Side-chain replacements in a minibinder against a MarR family regulator

The starting design was a helical minibinder of 86 residues, modelled against an arginine-rich helical surface of a bacterial transcriptional regulator of the MarR family. All structures and changes in binding described here were computed, not measured.

Target sequence: MDIDYDTGYFVTRTARAFMRVAEAQLRPLGLGVAHIPVLVCLAEEGALTQTEIAQRTHVEQPTAAALLQRMDRAGLIERSPDPRDRRATRIRLSARAEKLLPRALELLGQSNDEATAGLSSKEIETLHGLLRRALANLAAMTDEQS

Starting binder sequence: GISIAEIEEVYEVVFELAYRFGVSNERIDRFFDAVDSYFLSGSISAADLKEALEENFSPEFREALKKVANDPAYRGVTKLQKALEQ

The predicted pose of the binder on its target:
């Protein structure tokens, strides 16, 4: 017996499938999807504190701290003293992460292109617009519940 | 409670273990539906969540998941394991 699937079902399954494919592509590099936003913002800024990383990646401080601990253990980041505040540390990409990030982004771009294969540019633009409108509605509902 | 980032961490860990143990996408999705129902909506019990885990994953998979939960840097997986042990 089939059930009618709504927008939430398709969005959820599509998001899980994107994540599944991305995790598979990144696995040979020793990377995970969760690493990518952190690696990108560090590549763009050179170095950031944990608080700045949490803010830019939109996660709570304990979540950022835990992720950074795992990234440190994986050799993806390095810590150094903050020149403006000797009690604080700044986090930057390790040399290994600097070498891996361009390949990781290339693989993710290829996976995204394959996932949307057969869709026209117009269809992709429409899809993005529809998803942005739905996301804005959902964000408003979450803010009211908070 | 559990944050969205913590649920995404659970997904990431399960994807990695599923790759290691050769688990089908259908079994993974059934378990993720249970995770979402337990943590986000509260519509199923801890016993239902545990049943979903056991129905979809081997004992060896479940042991590997438990080992990840012993690492406090995996906050989402630790919260999942705590719920499973109720």
């Amino acid at each position: 017996m089939d059930i009618d699937y709504d927008t939430g079902y398709f969005v959820t399954r599509t998001a899980r499938a994107f994540m599944r494919v991305a995790e598979a592509q990144l696995r040979p590099l020793g990377l995970g999807v969760a690493h990518i936003p952190v690696l990108v913002c560090l590549a763009e800024e050179g170095a950031l504190t944990q608080t700045e990383i949490a803010q830019r990646t939109h996660v709570e401080q304990p979540t950022a701290a835990a992720l950074l601990q795992r990234m440190d253990r994986a050799g993806l980041i390095e810590r150094s003293p903050d020149p403006r505040d000797r009690r604080a540390t700044r986090i930057r990409l390790s040399a290994r992460a600097e070498k891996l990030l361009p390949r990781a982004l290339e693989l993710l771009g290829q996976s995204n292109d394959e996932a949307t294969a057969g869709l026209s540019s117009k269809e992709i633009e429409t899809l993005h617009g529809l998803l942005r409108r739905a996301l804005a509605n959902l964000a408003a509902m979450t803010d009211e519940q908070s | 409670g559990i944050s969205i980032a913590e649920i995404e961490e659970v997904y990431e860990v399960v994807f990695e273990l599923a790759y290691r143990f050769g688990v089908s996408n259908e079994r993974i999705d059934r378990f993720f539906d249970a995770v979402d129902s337990y943590f986000l909506s509260g519509s199923i019990s801890a016993a239902d969540l545990k049943e979903a885990l056991e129905e979809n994953f081997s004992p060896e998979f479940r042991e590997a998941l438990k080992k990840v939960a012993n690492d406090p840097a995996y906050r989402g997986v630790t919260k999942l394991q705590k719920a499973l042990e109720q």

On the binder's first helix, Tyr11 and Phe15 lay against target Arg16 and Met19, while Glu9 and Glu16 formed salt bridges with target Arg70 and Arg27, respectively. The second helix gathered Asp29, Phe32, Asp33 and Asp36 around target Arg16. Further along, Asp71 and Ala73 in a loop met target Arg73 and Arg70. Residues belong to the binder unless labelled as the target's, and each design was built from and compared with the best so far, called the reference.

Replacing Ile28 with Val raised the prospect of a large gain in predicted affinity. Ile28, on the second helix, had only grazed target Arg20, and valine made no lasting target contact. The smaller side chain may have let the binder's helices settle better, but the contacts did not explain the gain. This design became the reference.

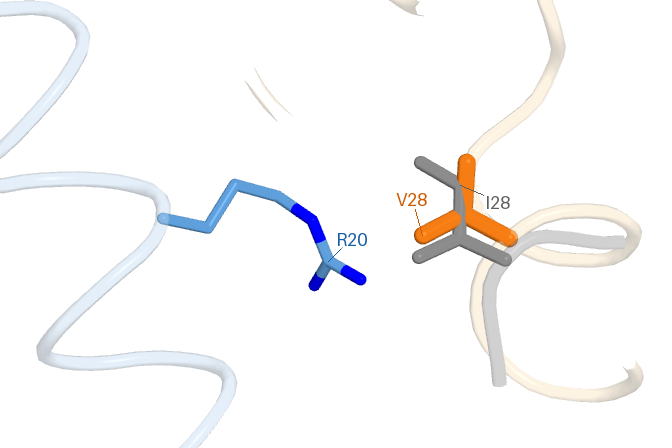
Ile28 to Val near target Arg20, with the old side chain gray, the new one orange and target residues blue. These views use one predicted model apiece and draw its polar contacts as dashes; some don't hold up in repeat predictions, and the text doesn't count them.

With Asn25 to Pro and Asp29 to Glu, the binder's predicted hold on the target was weaker. Proline still touched target Arg20 but lacked asparagine's hydrogen bond to it. The longer acid at 29 bridged target Arg13 and Arg16, where aspartate had bridged target Arg16 and Arg20. Both replacements thus took polar partners from target Arg20, a plausible cost, and neither was kept.

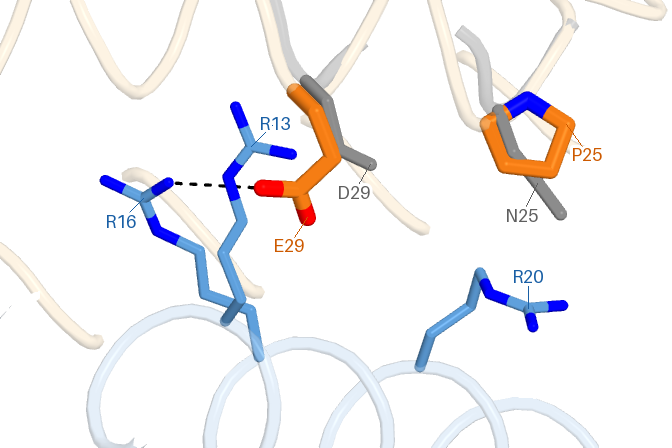
Asn25 to Pro and Asp29 to Glu, with target Arg13, Arg16 and Arg20.

The design with Phe32 to Ser and Ala73 to Val was dropped, as it was predicted to bind worse. Serine stayed against target Arg16 without the backbone hydrogen bond that Phe32 made in the reference, and Asn25 lost its hydrogen bond to target Arg20. Valine kept alanine's contacts with target Arg70 and also reached target Gln69 and Arg73, so a wider footprint in the loop did not ensure a better design.

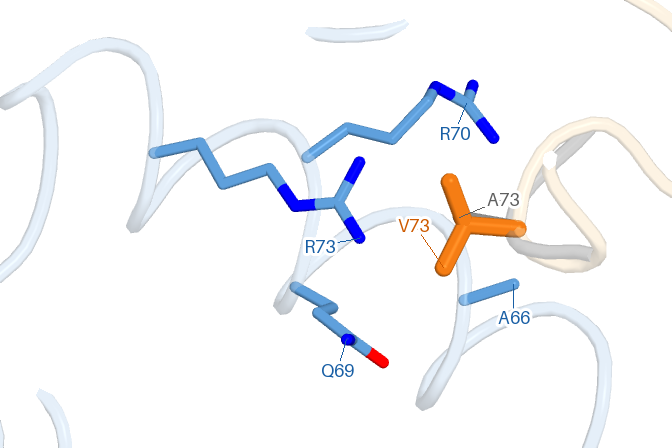
Ala73 to Val among target Ala66, Gln69, Arg70 and Arg73.

Carrying Glu6 to Gln and Glu9 to Thr, the binder formed a far weaker predicted interaction than the reference. Glu6 had merely brushed target Thr63, whereas Glu9 had paired with target Arg70. The new design could not be placed reliably, leaving its contacts unknown, but removing the charge at 9 seemed the likelier cause.

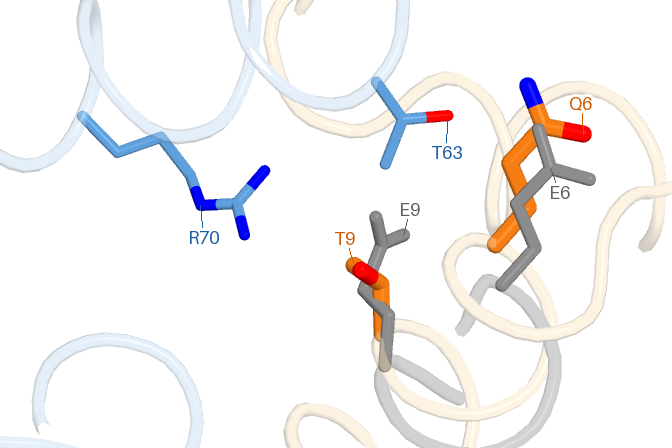
Glu6 to Gln and Glu9 to Thr, with target Thr63 and Arg70.

Introducing Asp36 to Ala and Arg75 to Pro brought a steep decline in predicted binding, with no dependable model of the complex. Asp36 had bridged to target Arg16, and Arg75 had rested on target Pro62 and Ala66. Alanine cannot form a salt bridge, and proline may have distorted the fifth helix; either could have been responsible.

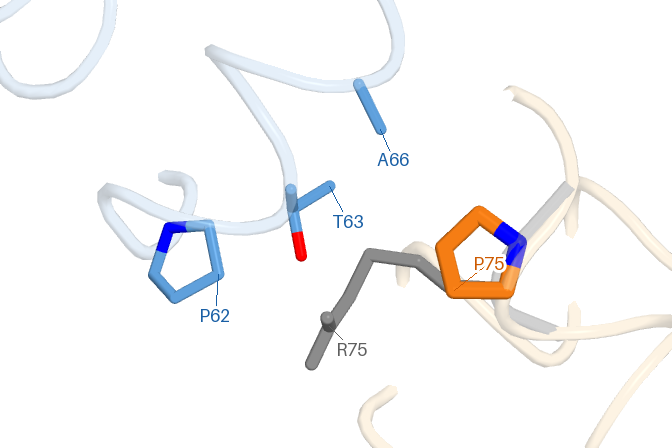
Arg75 to Pro, laid onto the reference pose, with target Pro62, Thr63 and Ala66.

Glu16 to Asp registered as a possible loss of affinity in the prediction. Both acids formed a salt bridge with target Arg27, so the contacts offered no clear explanation. Aspartate is less favorable in helices than glutamate, which may have mattered here in the first helix.

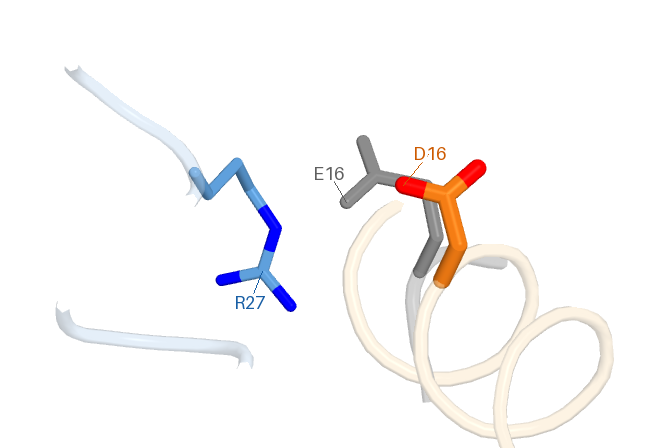
Glu16 to Asp beside target Arg27.

In the design with Phe32 to Asp and Asp33 to Leu, the modelled hold was much weaker, and the binder's position became uncertain. Phe32 had lain along target Arg16, and Asp33 had bridged target Arg13 and Arg16. Exchanging the nonpolar and acidic roles preserved net charge, which suggested that the placement of each chemistry mattered.

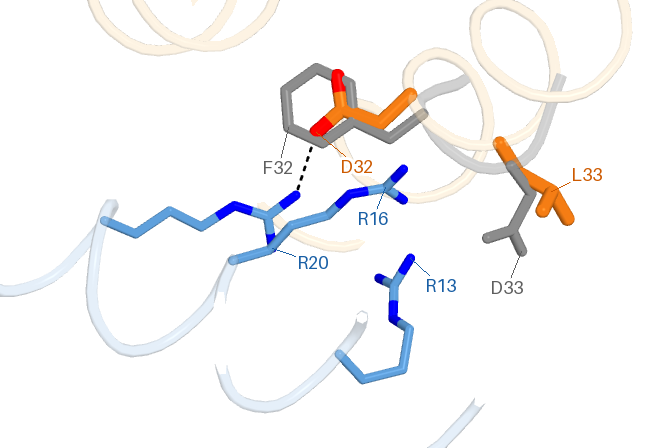
Phe32 to Asp and Asp33 to Leu, with target Arg13, Arg16 and Arg20.

The Asp71 to Gly design was set aside, with far worse predicted binding and no trustworthy placement. Aspartate had tied the loop to target Arg73 through a salt bridge. Glycine has no charge to offer and makes a backbone more flexible, and both effects may have contributed.

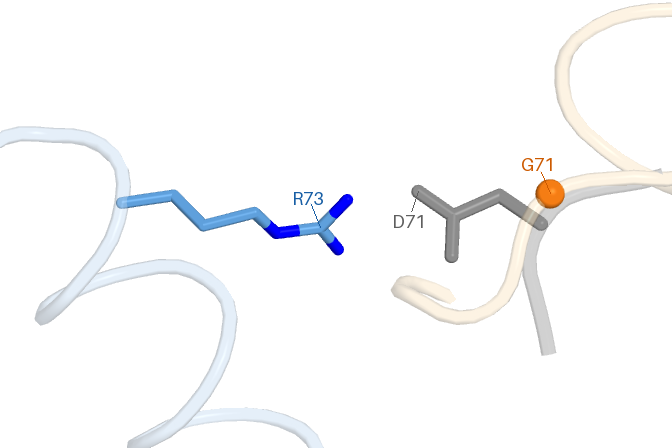
Asp71 to Gly, laid onto the reference pose, with target Arg73.

With Tyr11 to Gln and Ala73 to Trp, the computed interaction fell far below that of the reference. Tyr11 had hydrogen-bonded to target Arg16 and lain against both it and target Met19, while Ala73 had sat close to target Arg70. No convincing arrangement emerged, perhaps because the tyrosine ring was gone or because tryptophan crowded the loop.

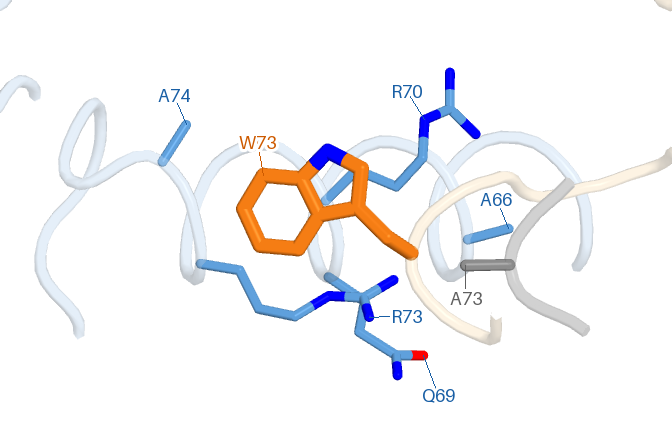
Ala73 to Trp, laid onto the reference pose, near target Gln69, Arg70 and Arg73.

Introducing Tyr11 to Arg alone gave a sharp decline in predicted binding, and the new contacts could not be established. A positive charge replaced the ring that had covered target Arg16 and Met19, inviting repulsion. Since the design with neutral glutamine also fared badly, loss of the ring was a possible shared cause.

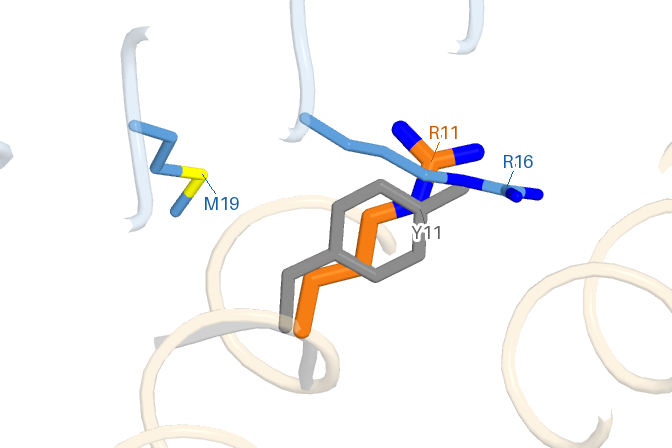
Tyr11 to Arg, laid onto the reference pose, with target Arg16 and Met19.

Asp36 to Glu with Ser41 to Phe was flagged as a predicted gain in affinity. Glutamate retained the salt bridge to target Arg16, neither residue at 41 steadily touched the target, and Phe32 lost its backbone hydrogen bond to target Arg16. The longer acid may have reached more comfortably, or phenylalanine may have steadied the fold, but the contacts did not settle it. Both second-helix replacements joined Val28 in the reference.

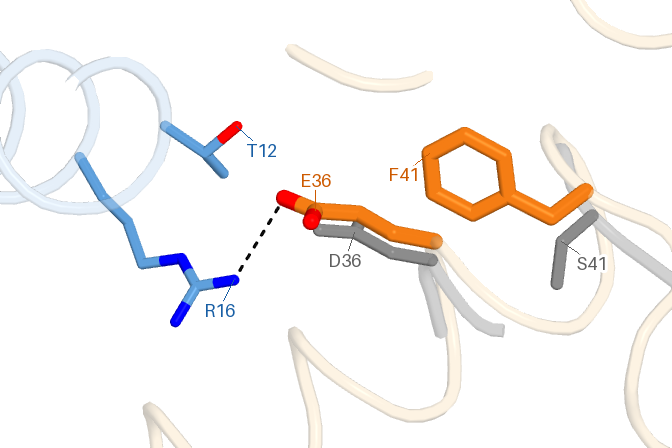
Asp36 to Glu and Ser41 to Phe, with target Thr12 and Arg16.

In the Glu16 to Asn design, the predicted hold was essentially unchanged. A hydrogen bond to target Arg27 took the place of the salt bridge. Charge therefore seemed dispensable here, and because asparagine is also a poor helix former, helix preference alone was a doubtful explanation for the aspartate result. The reference kept Glu16.

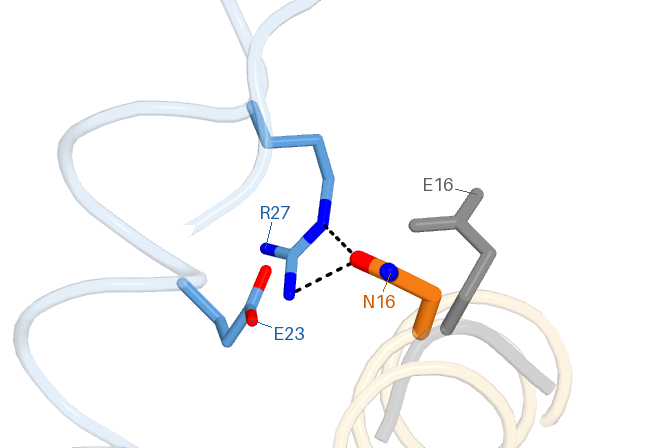
Glu16 to Asn, with target Glu23 and Arg27.

The Glu9 to Gln design was discarded, being predicted to bind far worse. The salt bridge to target Arg70 dwindled to a glancing contact. Glutamine is nearly the same size as glutamate, so this single replacement pointed to charge as the important property at 9.

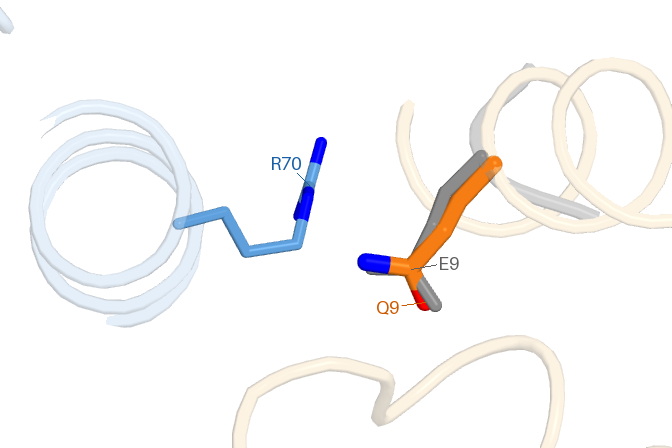
Glu9 to Gln beside target Arg70.

Carrying Phe15 to Leu and Asp71 to Glu, the binder made a much weaker modelled interaction than the reference. Phenylalanine had spanned target Met19 and Arg20, but leucine reached only the latter. Glu71 preserved the salt bridge to target Arg73. Reduced nonpolar packing was the visible loss, although a cost from the longer acid could not be excluded.

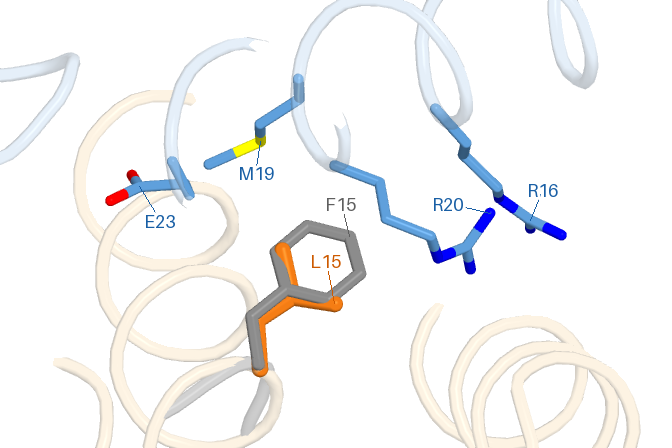
Phe15 to Leu among target Arg16, Met19, Arg20 and Glu23.

Introducing Phe32 to Leu and Asp48 to Gln improved predicted binding. Leucine lay against target Arg16 as phenylalanine had, and position 48, on the third helix, had no persistent target contact before or after. Elsewhere, Glu8 gained packing with target Met19 and Tyr11 with target Arg16, and Asp29 gained a salt bridge to target Arg13, while Asn25 lost its hydrogen bond to target Arg20. The smaller leucine may have let its neighbors close in, though its effect was not isolated. Both replacements entered the reference.

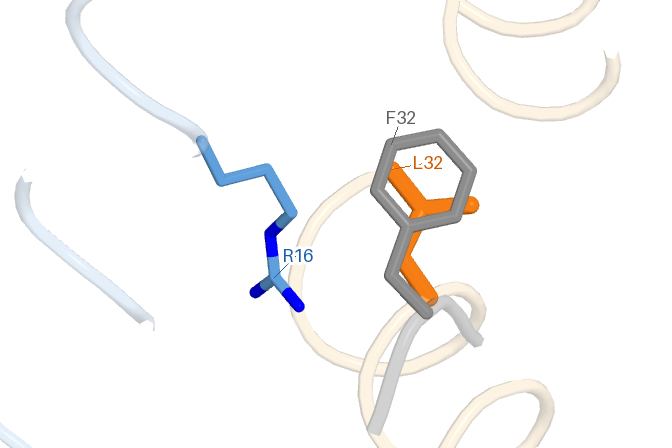
Phe32 to Leu beside target Arg16.

Val28 to Gln with Leu32 to Tyr signalled a large loss of predicted affinity. Glutamine hydrogen-bonded to target Arg20, which valine only skimmed in this reference, and tyrosine remained on target Arg16. However, the recently gained packing of Glu8 and Tyr11 disappeared, suggesting that the larger, more polar side chains disturbed the fit of the first helix.

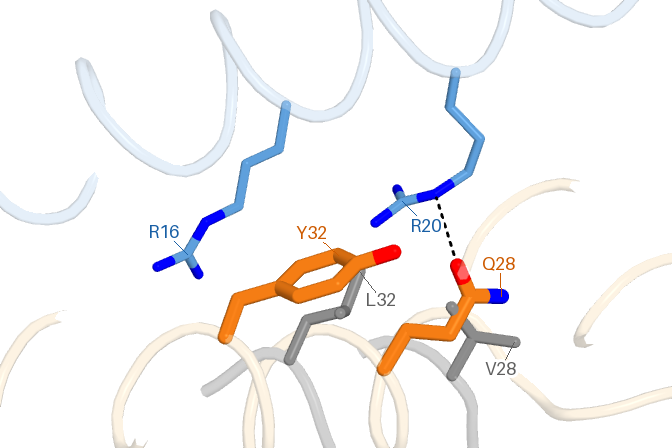
Val28 to Gln and Leu32 to Tyr, with target Arg16 and Arg20.

The best design in the series carried Ile28 to Val, Phe32 to Leu, Asp36 to Glu, Ser41 to Phe and Asp48 to Gln. It was predicted to bind far better than the start, with a confidently modelled interface.

Final binder sequence: GISIAEIEEVYEVVFELAYRFGVSNERVDRFLDAVESYFLFGSISAAQLKEALEENFSPEFREALKKVANDPAYRGVTKLQKALEQ

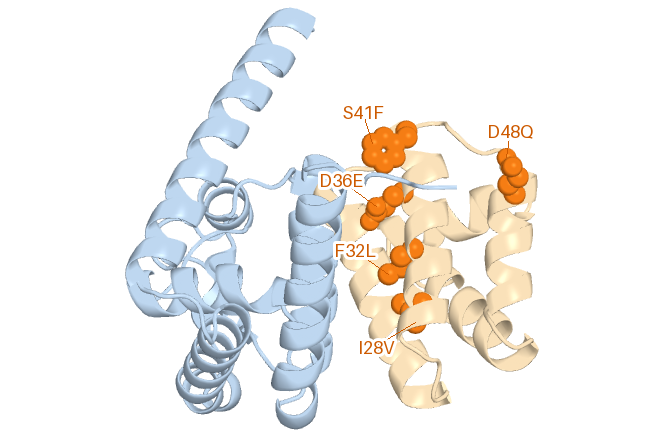
The final complex, with the target pale blue, the binder pale orange and side chains that differ from the start as orange spheres.

Overall, the predictions favored well-placed acids facing the target's arginines. Single replacements made the clearest case for Glu9 opposite target Arg70 and Asp71 opposite target Arg73. Paired replacements gave less direct support to Asp29, Asp33 and Glu36 around target Arg16. Position 16 accepted glutamate or asparagine, while aspartate did worse.

Alongside these acids, the predictions favored aromatic Tyr11 and Phe15 over target Met19, a compact valine at 28 and leucine at 32, although positions 15 and 32 were never varied alone. They argued against neutralizing the acids at 9 or 71 or placing a positive charge at 11 and, more tentatively, against polar side chains at 28 and 32, bulk at 73 and proline in the contacting helices.